The target is a bacterial protein annotated as polyketide cyclase / dehydrase and lipid transport.

Target sequence: MTTIVRECVLDTSAADAWAVLRDPLGAGRAFAGVLVDVRLDGDVRHVTFAGGNLVQERIVAIDDARMRIAYTVVGGRFSHHHASMQVVPAADDRCRFVWISDFLPDELRSFAEPLVDAGCAAIVRNLRR

Starting nanobody, numbered sequentially along the chain: EVQLVESGGGVVQPGGSLRLSCAASGFKLEYNIMYWYRQAAGIERELIASIFLADVKKYVDSVKGRFTISRDNSENTMYLQMNSLRAEDTGLYYCAKGKGSLFDLFTESPTYDYWGQGTLVTVSS

In silico complex, binder last:
Amino acid sequence: MTTIVRECVLDTSAADAWAVLRDPLGAGRAFAGVLVDVRLDGDVRHVTFAGGNLVQERIVAIDDARMRIAYTVVGGRFSHHHASMQVVPAADDRCRFVWISDFLPDELRSFAEPLVDAGCAAIVRNLRR
Amino acid sequence: EVQLVESGGGVVQPGGSLRLSCAASGFKLEYNIMYWYRQAAGIERELIASIFLADVKKYVDSVKGRFTISRDNSENTMYLQMNSLRAEDTGLYYCAKGKGSLFDLFTESPTYDYWGQGTLVTVSS
Repeated sequence: MTTIVRECVLDTSAADAWAVLRDPLGAGRAFAGVLVDVRLDGDVRHVTFAGGNLVQERIVAIDDARMRIAYTVVGGRFSHHHASMQVVPAADDRCRFVWISDFLPDELRSFAEPLVDAGCAAIVRNLRR
Repeated sequence: EVQLVESGGGVVQPGGSLRLSCAASGFKLEYNIMYWYRQAAGIERELIASIFLADVKKYVDSVKGRFTISRDNSENTMYLQMNSLRAEDTGLYYCAKGKGSLFDLFTESPTYDYWGQGTLVTVSS
């Protein structure tokens, strides 16, 4: 059973960060450099990674009260995947970005973790005042 | 065809510096997780540094602050700047392409890691 948790501070308000993330297409701005394209077809987000991989993510929940979006990767090598991104207000009109990924099988951790780390670096860079 | 060619090894005194290069062909190193490993005599290869998308870099504790991994995407070349070298840094240094790190997560047929032939670093007085 694998869980990856990452938190980082964004130099922007929680409201502004959430305005980007609550729109499934906002991943294209937030994760630019890791993602090169994002499309939405119904509740399925199609993301294209740098290097050309196309990945499908079903949007499971958009919760404005918690500033939390949840999704699942459809297909690939995951037998189970669920992830969420949440924004939490912080001091000095900044916010914390909290990203949690749960998946099986466990051996995929070594492949997923670098991508999550790259995503965190990207959103810190891209969502700032 | 994937190829990795290391260069820049040599003999240096303790406290000295070397810059290793890893020239890649057959793939874009920019889109792959890339590693530096080293192997001292009688020891298994040790991962010492990695670089990935968004310029994410990681180091093993024994080299933090002394070694810097970098890349030049236009030349498809990765570097390892090694400063403040110590005798225990002596070994054969390899660059490696991760087993298609982005693609291995999403494909049914994982690929194996690709390795260069290595470049020798000797730190001795």

All structures and binding outcomes here are computed predictions, not measurements.

The predicted binding verdict for L53F in the binder: worsened. In the starting design, which serves as the reference, L53 of CDR2 rests against target V34. The variant cannot be placed on the target with confidence, so it is only an inference that the rigid ring fits this spot less well than leucine. L53 is kept.

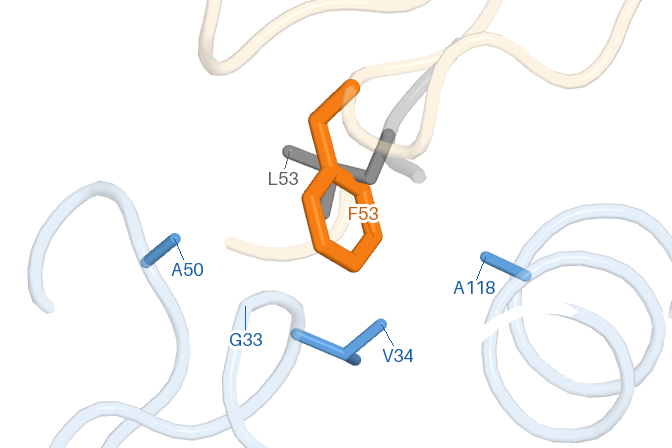
L53F overlaid on the reference pose near target G33, V34, A50 and A118, with the old side chain gray, the new one orange and target residues blue. The close-ups each come from a single predicted structure, whose polar contacts are dashed; only those that persist from model to model count as bonds in the text.

The A54L edit boosts predicted affinity for the target. In CDR2, A54 touches target A118 and forms a backbone hydrogen bond with R125. Leucine trades these for packing against target G33, A121 and A122, while binder L105 gains contact with target L115. The small glycine and alanines probably leave room for a larger nonpolar side chain. This variant becomes the reference.

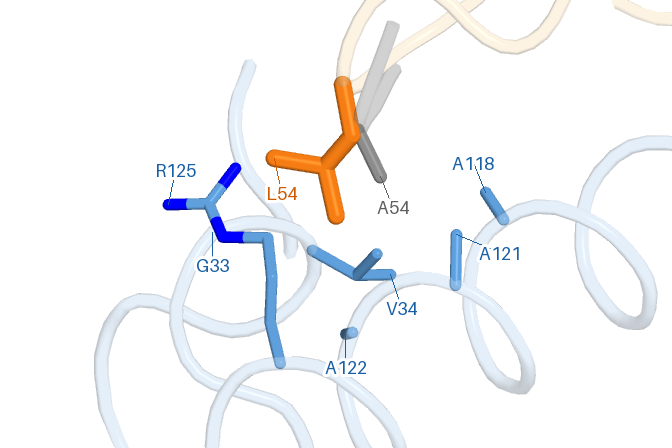
A54L beside target G33, A118, A121, A122 and R125.

Should the binder carry D104Y/T107Y, its affinity is expected to hold steady. In CDR3, Y104 keeps the aspartate's backbone hydrogen bond to target R77 and contact with F111, adding packing against target R77 and L108 and hydrogen bonds to R77 and E107. Binder T107 only grazes R77, whereas Y107 meets target N53 and hydrogen-bonds to the backbone of target L54. Elsewhere, binder S101 gains target F111 and binder L105 loses target L115. The added contacts bring no clear benefit, and the reference stands.

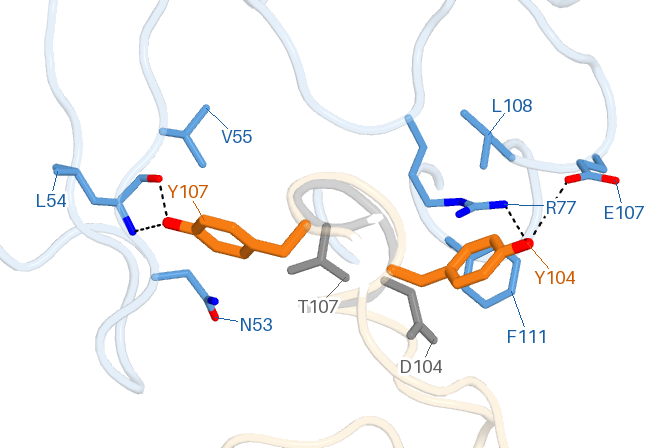
D104Y/T107Y among target N53, L54, R77, E107, L108 and F111.

Following G100P/L105Y, the binder is predicted to bind far less tightly. G100 of CDR3 only brushes target S110 and F111, but L105 nestles among target F78, L108, F111, A112 and L115 and pairs its backbone with that of R77. No reliable pose emerges for the variant. Tyrosine may overfill this hydrophobic pocket, or proline may distort the loop. Neither edit is retained.

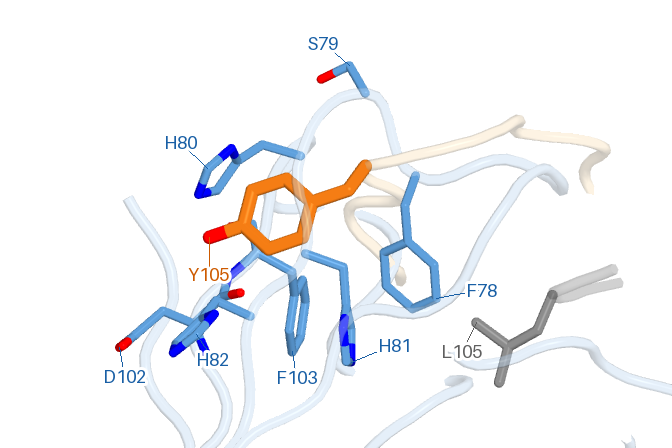
L105Y overlaid on the reference pose near target F78, S79, H80 and H81.

For F52Y/G100V/F103H, the computed binding verdict is much worse. F52 of CDR2 lies against target P114, L115 and A118, while binder G100 and F103 make only glancing contact, the latter with target N53. The variant's placement is uncertain. A hydroxyl could be unwelcome on that nonpolar patch, and valine could strain a turn that needs glycine, but the effects cannot be separated. The reference is unchanged.

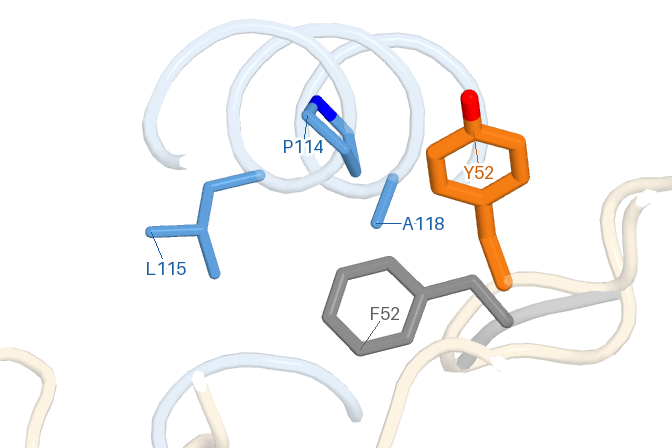
F52Y superimposed on the reference pose beside target P114, L115 and A118.

The Y31F/T107P edits severely compromise predicted affinity. In the reference, Y31 of CDR1 covers target A50 and G51, and T107 of CDR3 skims target R77. Phenylalanine removes only a hydroxyl, whereas proline removes a backbone NH and restricts the loop. Without a dependable pose, neither can be singled out, and both are dropped.

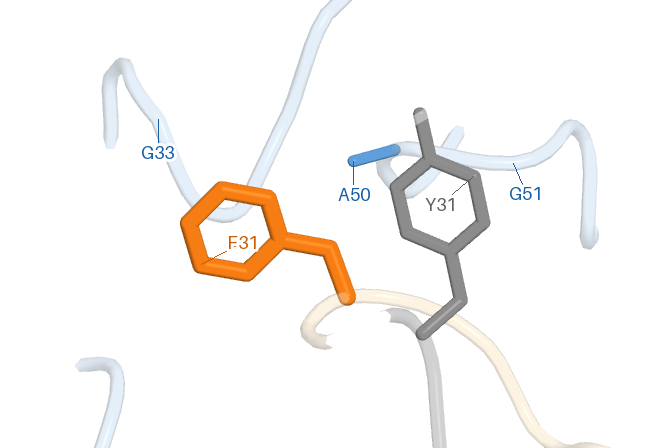
Y31F near target G33, A50 and G51.

Should the binder carry F52R/V56M/G100V, its modelled affinity will fall sharply. Arginine puts a charge where F52 meets nonpolar target P114, L115 and A118, and methionine lengthens a CDR2 side chain in light contact with target D117, A118 and A121. No trustworthy pose is found. Because G100V again accompanies an edit to F52, either position could be responsible. The variant is set aside.

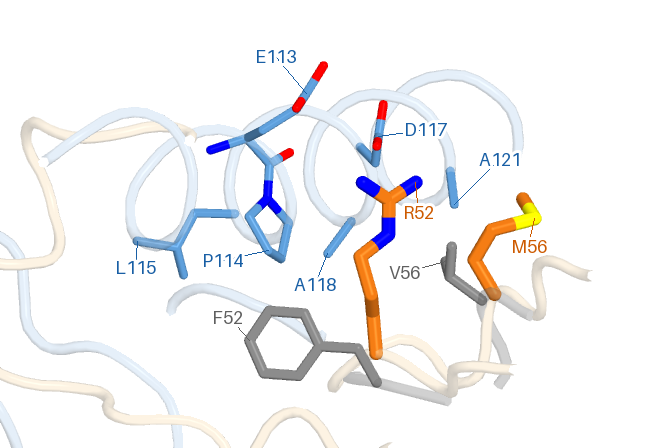
F52R/V56M overlaid on the reference pose along target P114, L115, D117, A118 and A121.

Following D104Y/E108L, the binder is predicted to bind more tightly. Y104 again keeps the backbone hydrogen bond to target R77 and extends its packing from target F111 to R77 and L108. Binder E108, in CDR3, hardly reaches target G76, but its leucine replacement lies against R77, and binder S109 gains a backbone hydrogen bond to that arginine. The long R77 side chain plausibly offers a packing surface despite its charge. D104Y gave no gain alongside T107Y, so the benefit may come from E108L or from the pairing. Both edits enter the reference.

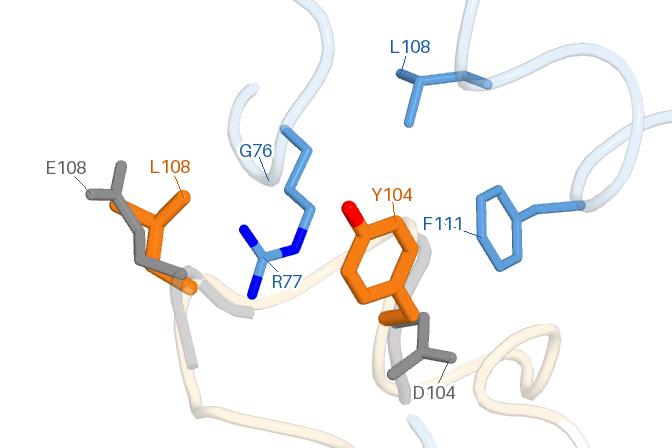
D104Y/E108L around target G76, R77, L108 and F111.

The predicted binding verdict for F103L/Y104F: steady. Binder position 103 remains at the fringe of target N53, and F104 reproduces the tyrosine's backbone hydrogen bond and its packing with target R77, L108 and F111. This suggests that the hydroxyl at 104 and the ring at 103 are dispensable. The reference is retained.

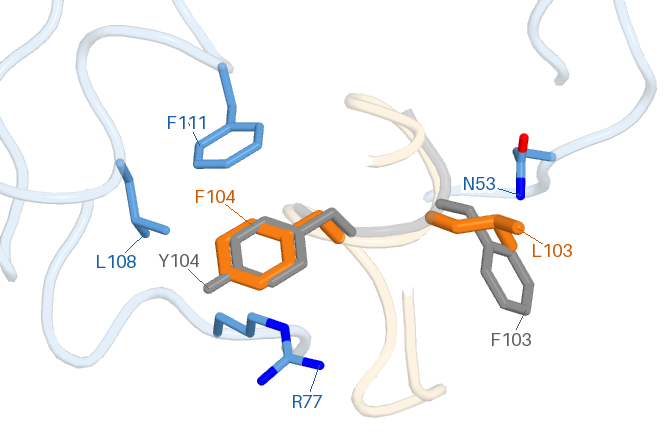
F103L/Y104F beside target N53, R77, L108 and F111.

The Y31R/L108R/S109R edits compromise computed affinity. Binder R31 keeps contact with target G51 but loses A50, and R108 exchanges packing against target R77 for a hydrogen bond to the G76 backbone. R109 preserves the backbone hydrogen bond to R77, and binder F103 settles against target N53. Lost packing and added positive charge near R77 may both contribute. The edits are discarded.

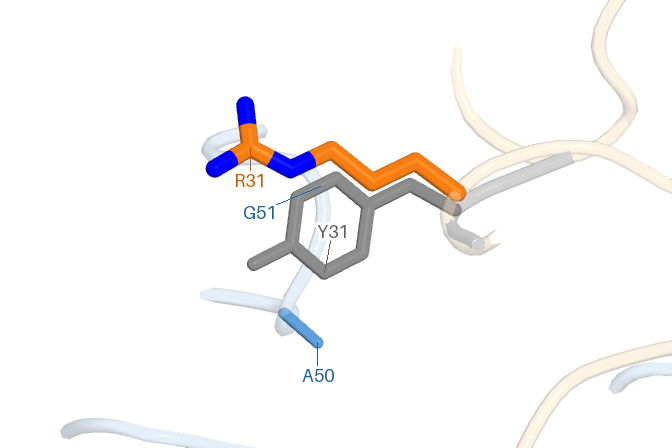
Y31R next to target A50 and G51.

Should the binder carry K57T/T107S, its predicted affinity will stay about the same. Position 57 in CDR2 has no persistent target contact as either lysine or threonine. In this reference, T107 makes a backbone hydrogen bond to target R77, and serine preserves it, so the threonine methyl seems to matter little. The edits are not carried forward.

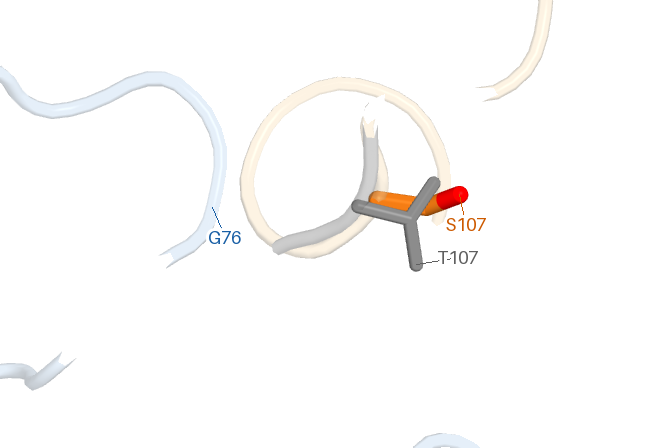
T107S near target G76.

Following L53F/G100E/Y104F, the binder is expected to bind much less tightly. The reference contacts target V34 through L53, grazes F111 through G100 and engages target R77, L108 and F111 through Y104, but the variant has no well-defined placement. L53F was unfavorable alone and Y104F was tolerated alongside F103L, so suspicion falls on L53F, perhaps compounded by a charged side chain in place of glycine. The reference stands.

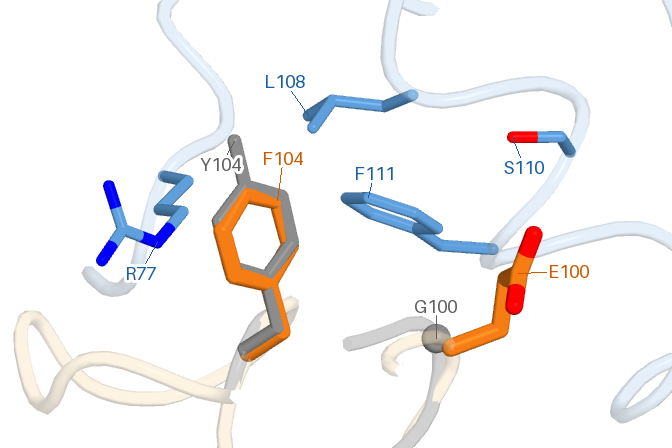
G100E/Y104F among target R77, L108, S110 and F111.

For F52E/Y104F/L108G, the modelled binding verdict is far worse. Glutamate replaces the ring lying against target P114 and L115, and glycine removes the binder side chain that leans on target R77. Either loss of nonpolar surface could be costly, although the pose is too uncertain to show what happens. None of the edits is kept.

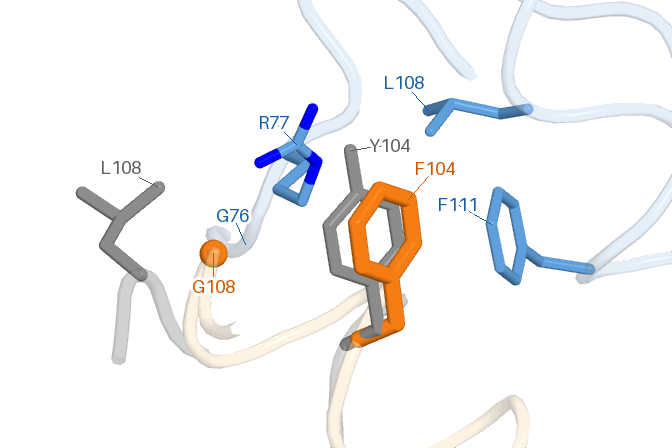
Y104F/L108G around target G76, R77, L108 and F111.

The Y104Q edit greatly compromises predicted affinity. Glutamine keeps the backbone hydrogen bond to target R77 and the contact with F111, and adds a further hydrogen bond to R77, but no longer packs against target R77 or L108. The losses spread along CDR3: binder F106 leaves target F78, and binder L108 and S109 lose their hold on R77. In this background, an aromatic ring at 104 appears to organize the loop in a way that an extra hydrogen bond cannot. Y104 stays.

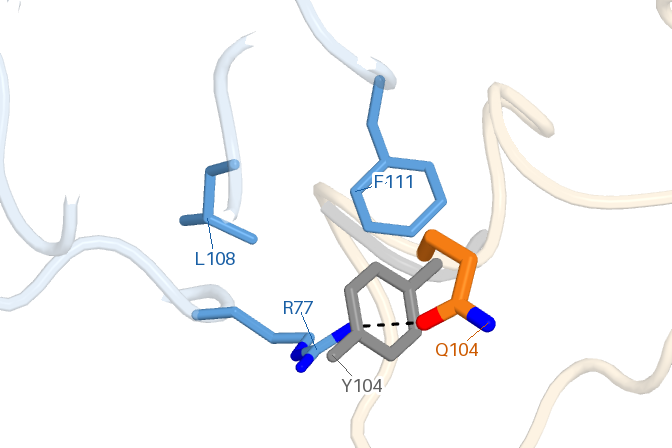
Y104Q beside target R77, L108 and F111.

Should the binder carry Y31T/L105Y/L108W, its computed affinity will fall steeply. T31 still touches target A50 and G51. Y105 lies against target R77, L108 and F111, but loses the leucine's contacts with F78 and A112 and its backbone pairing with R77. Binder W108 makes no lasting contact where leucine met R77, binder Y104 also disengages from R77, and binder V56 loses target D117. This pattern suggests that tyrosine cannot enter the pocket that L105 fills, though no variant isolates that edit. The reference is unchanged.

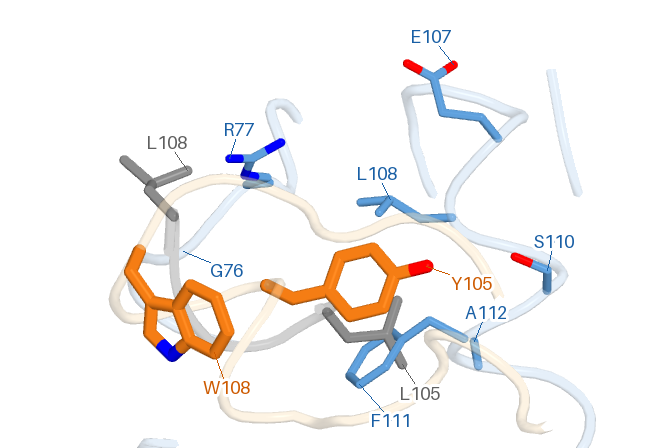
L105Y/L108W among target G76, R77, L108, F111 and A112.

Following K28T/I33L/F103T, the binder is predicted to bind more tightly. In CDR1, position 28 has no stable target contact before or after, and L33 meets target P114 as isoleucine does. In CDR3, T103 stays at the edge of target N53, like the phenylalanine it replaces. The contacts do not explain the gain, and no single edit can be credited. All three are carried forward.

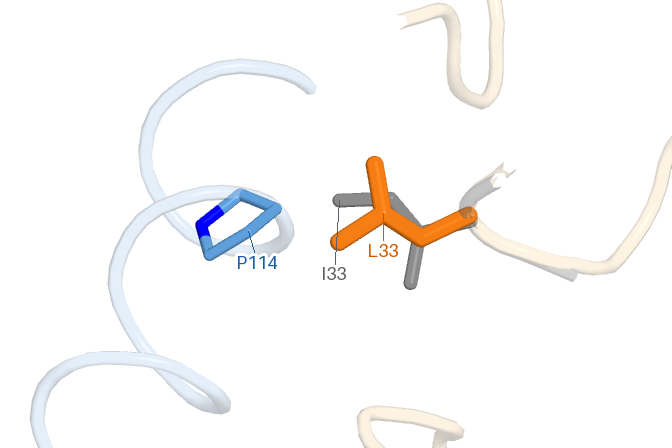
I33L next to target P114.

The best design overall carries K28T/I33L/A54L/F103T/D104Y/E108L. It is predicted to bind far better than the starting nanobody, with moderate confidence in the modelled interface.

Final sequence: EVQLVESGGGVVQPGGSLRLSCAASGFTLEYNLMYWYRQAAGIERELIASIFLLDVKKYVDSVKGRFTISRDNSENTMYLQMNSLRAEDTGLYYCAKGKGSLTYLFTLSPTYDYWGQGTLVTVSS

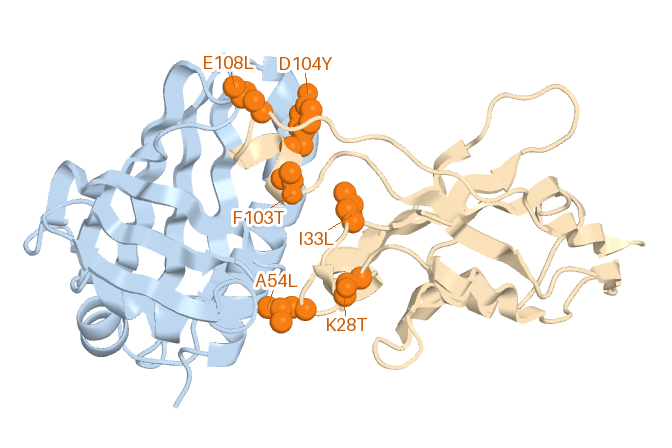
The whole final complex, with the target pale blue, the binder pale orange and side chains that differ from the start as orange spheres.

The predictions favor a largely hydrophobic CDR3 secured by backbone hydrogen bonds to target R77 at binder positions 104, 105 and 109. Position 104 does best with an aromatic ring, tyrosine or phenylalanine, across target R77, L108 and F111. Leucine at binder 105 suits the pocket formed by target F78, L108, F111 and A112, and leucine at binder 108 suits the flank of R77. Binder L102 and F106, never varied, extend this surface over target F49, V55, V73 and L115.

Along the target helix, the favored design places binder L33 and F52 against P114, and a leucine at binder 54 against A121 and A122. Binder V56 touches target D117 and A118, and the unvaried K58 forms a salt bridge with D117, though it also lies near the like-charged target R6. Binder Y31 covers target A50 and G51. Binder positions 28, 57 and 103 have little or no contact and can accept other side chains.

The predictions argue directly against phenylalanine at binder 53 and glutamine at 104. On the evidence of combined edits only, they also disfavor replacing binder F52 or G100, tyrosine at 105, proline at 107 and arginines near target R77. In these variants, nonpolar side chains of the right size appear to matter more than additional side-chain hydrogen bonds.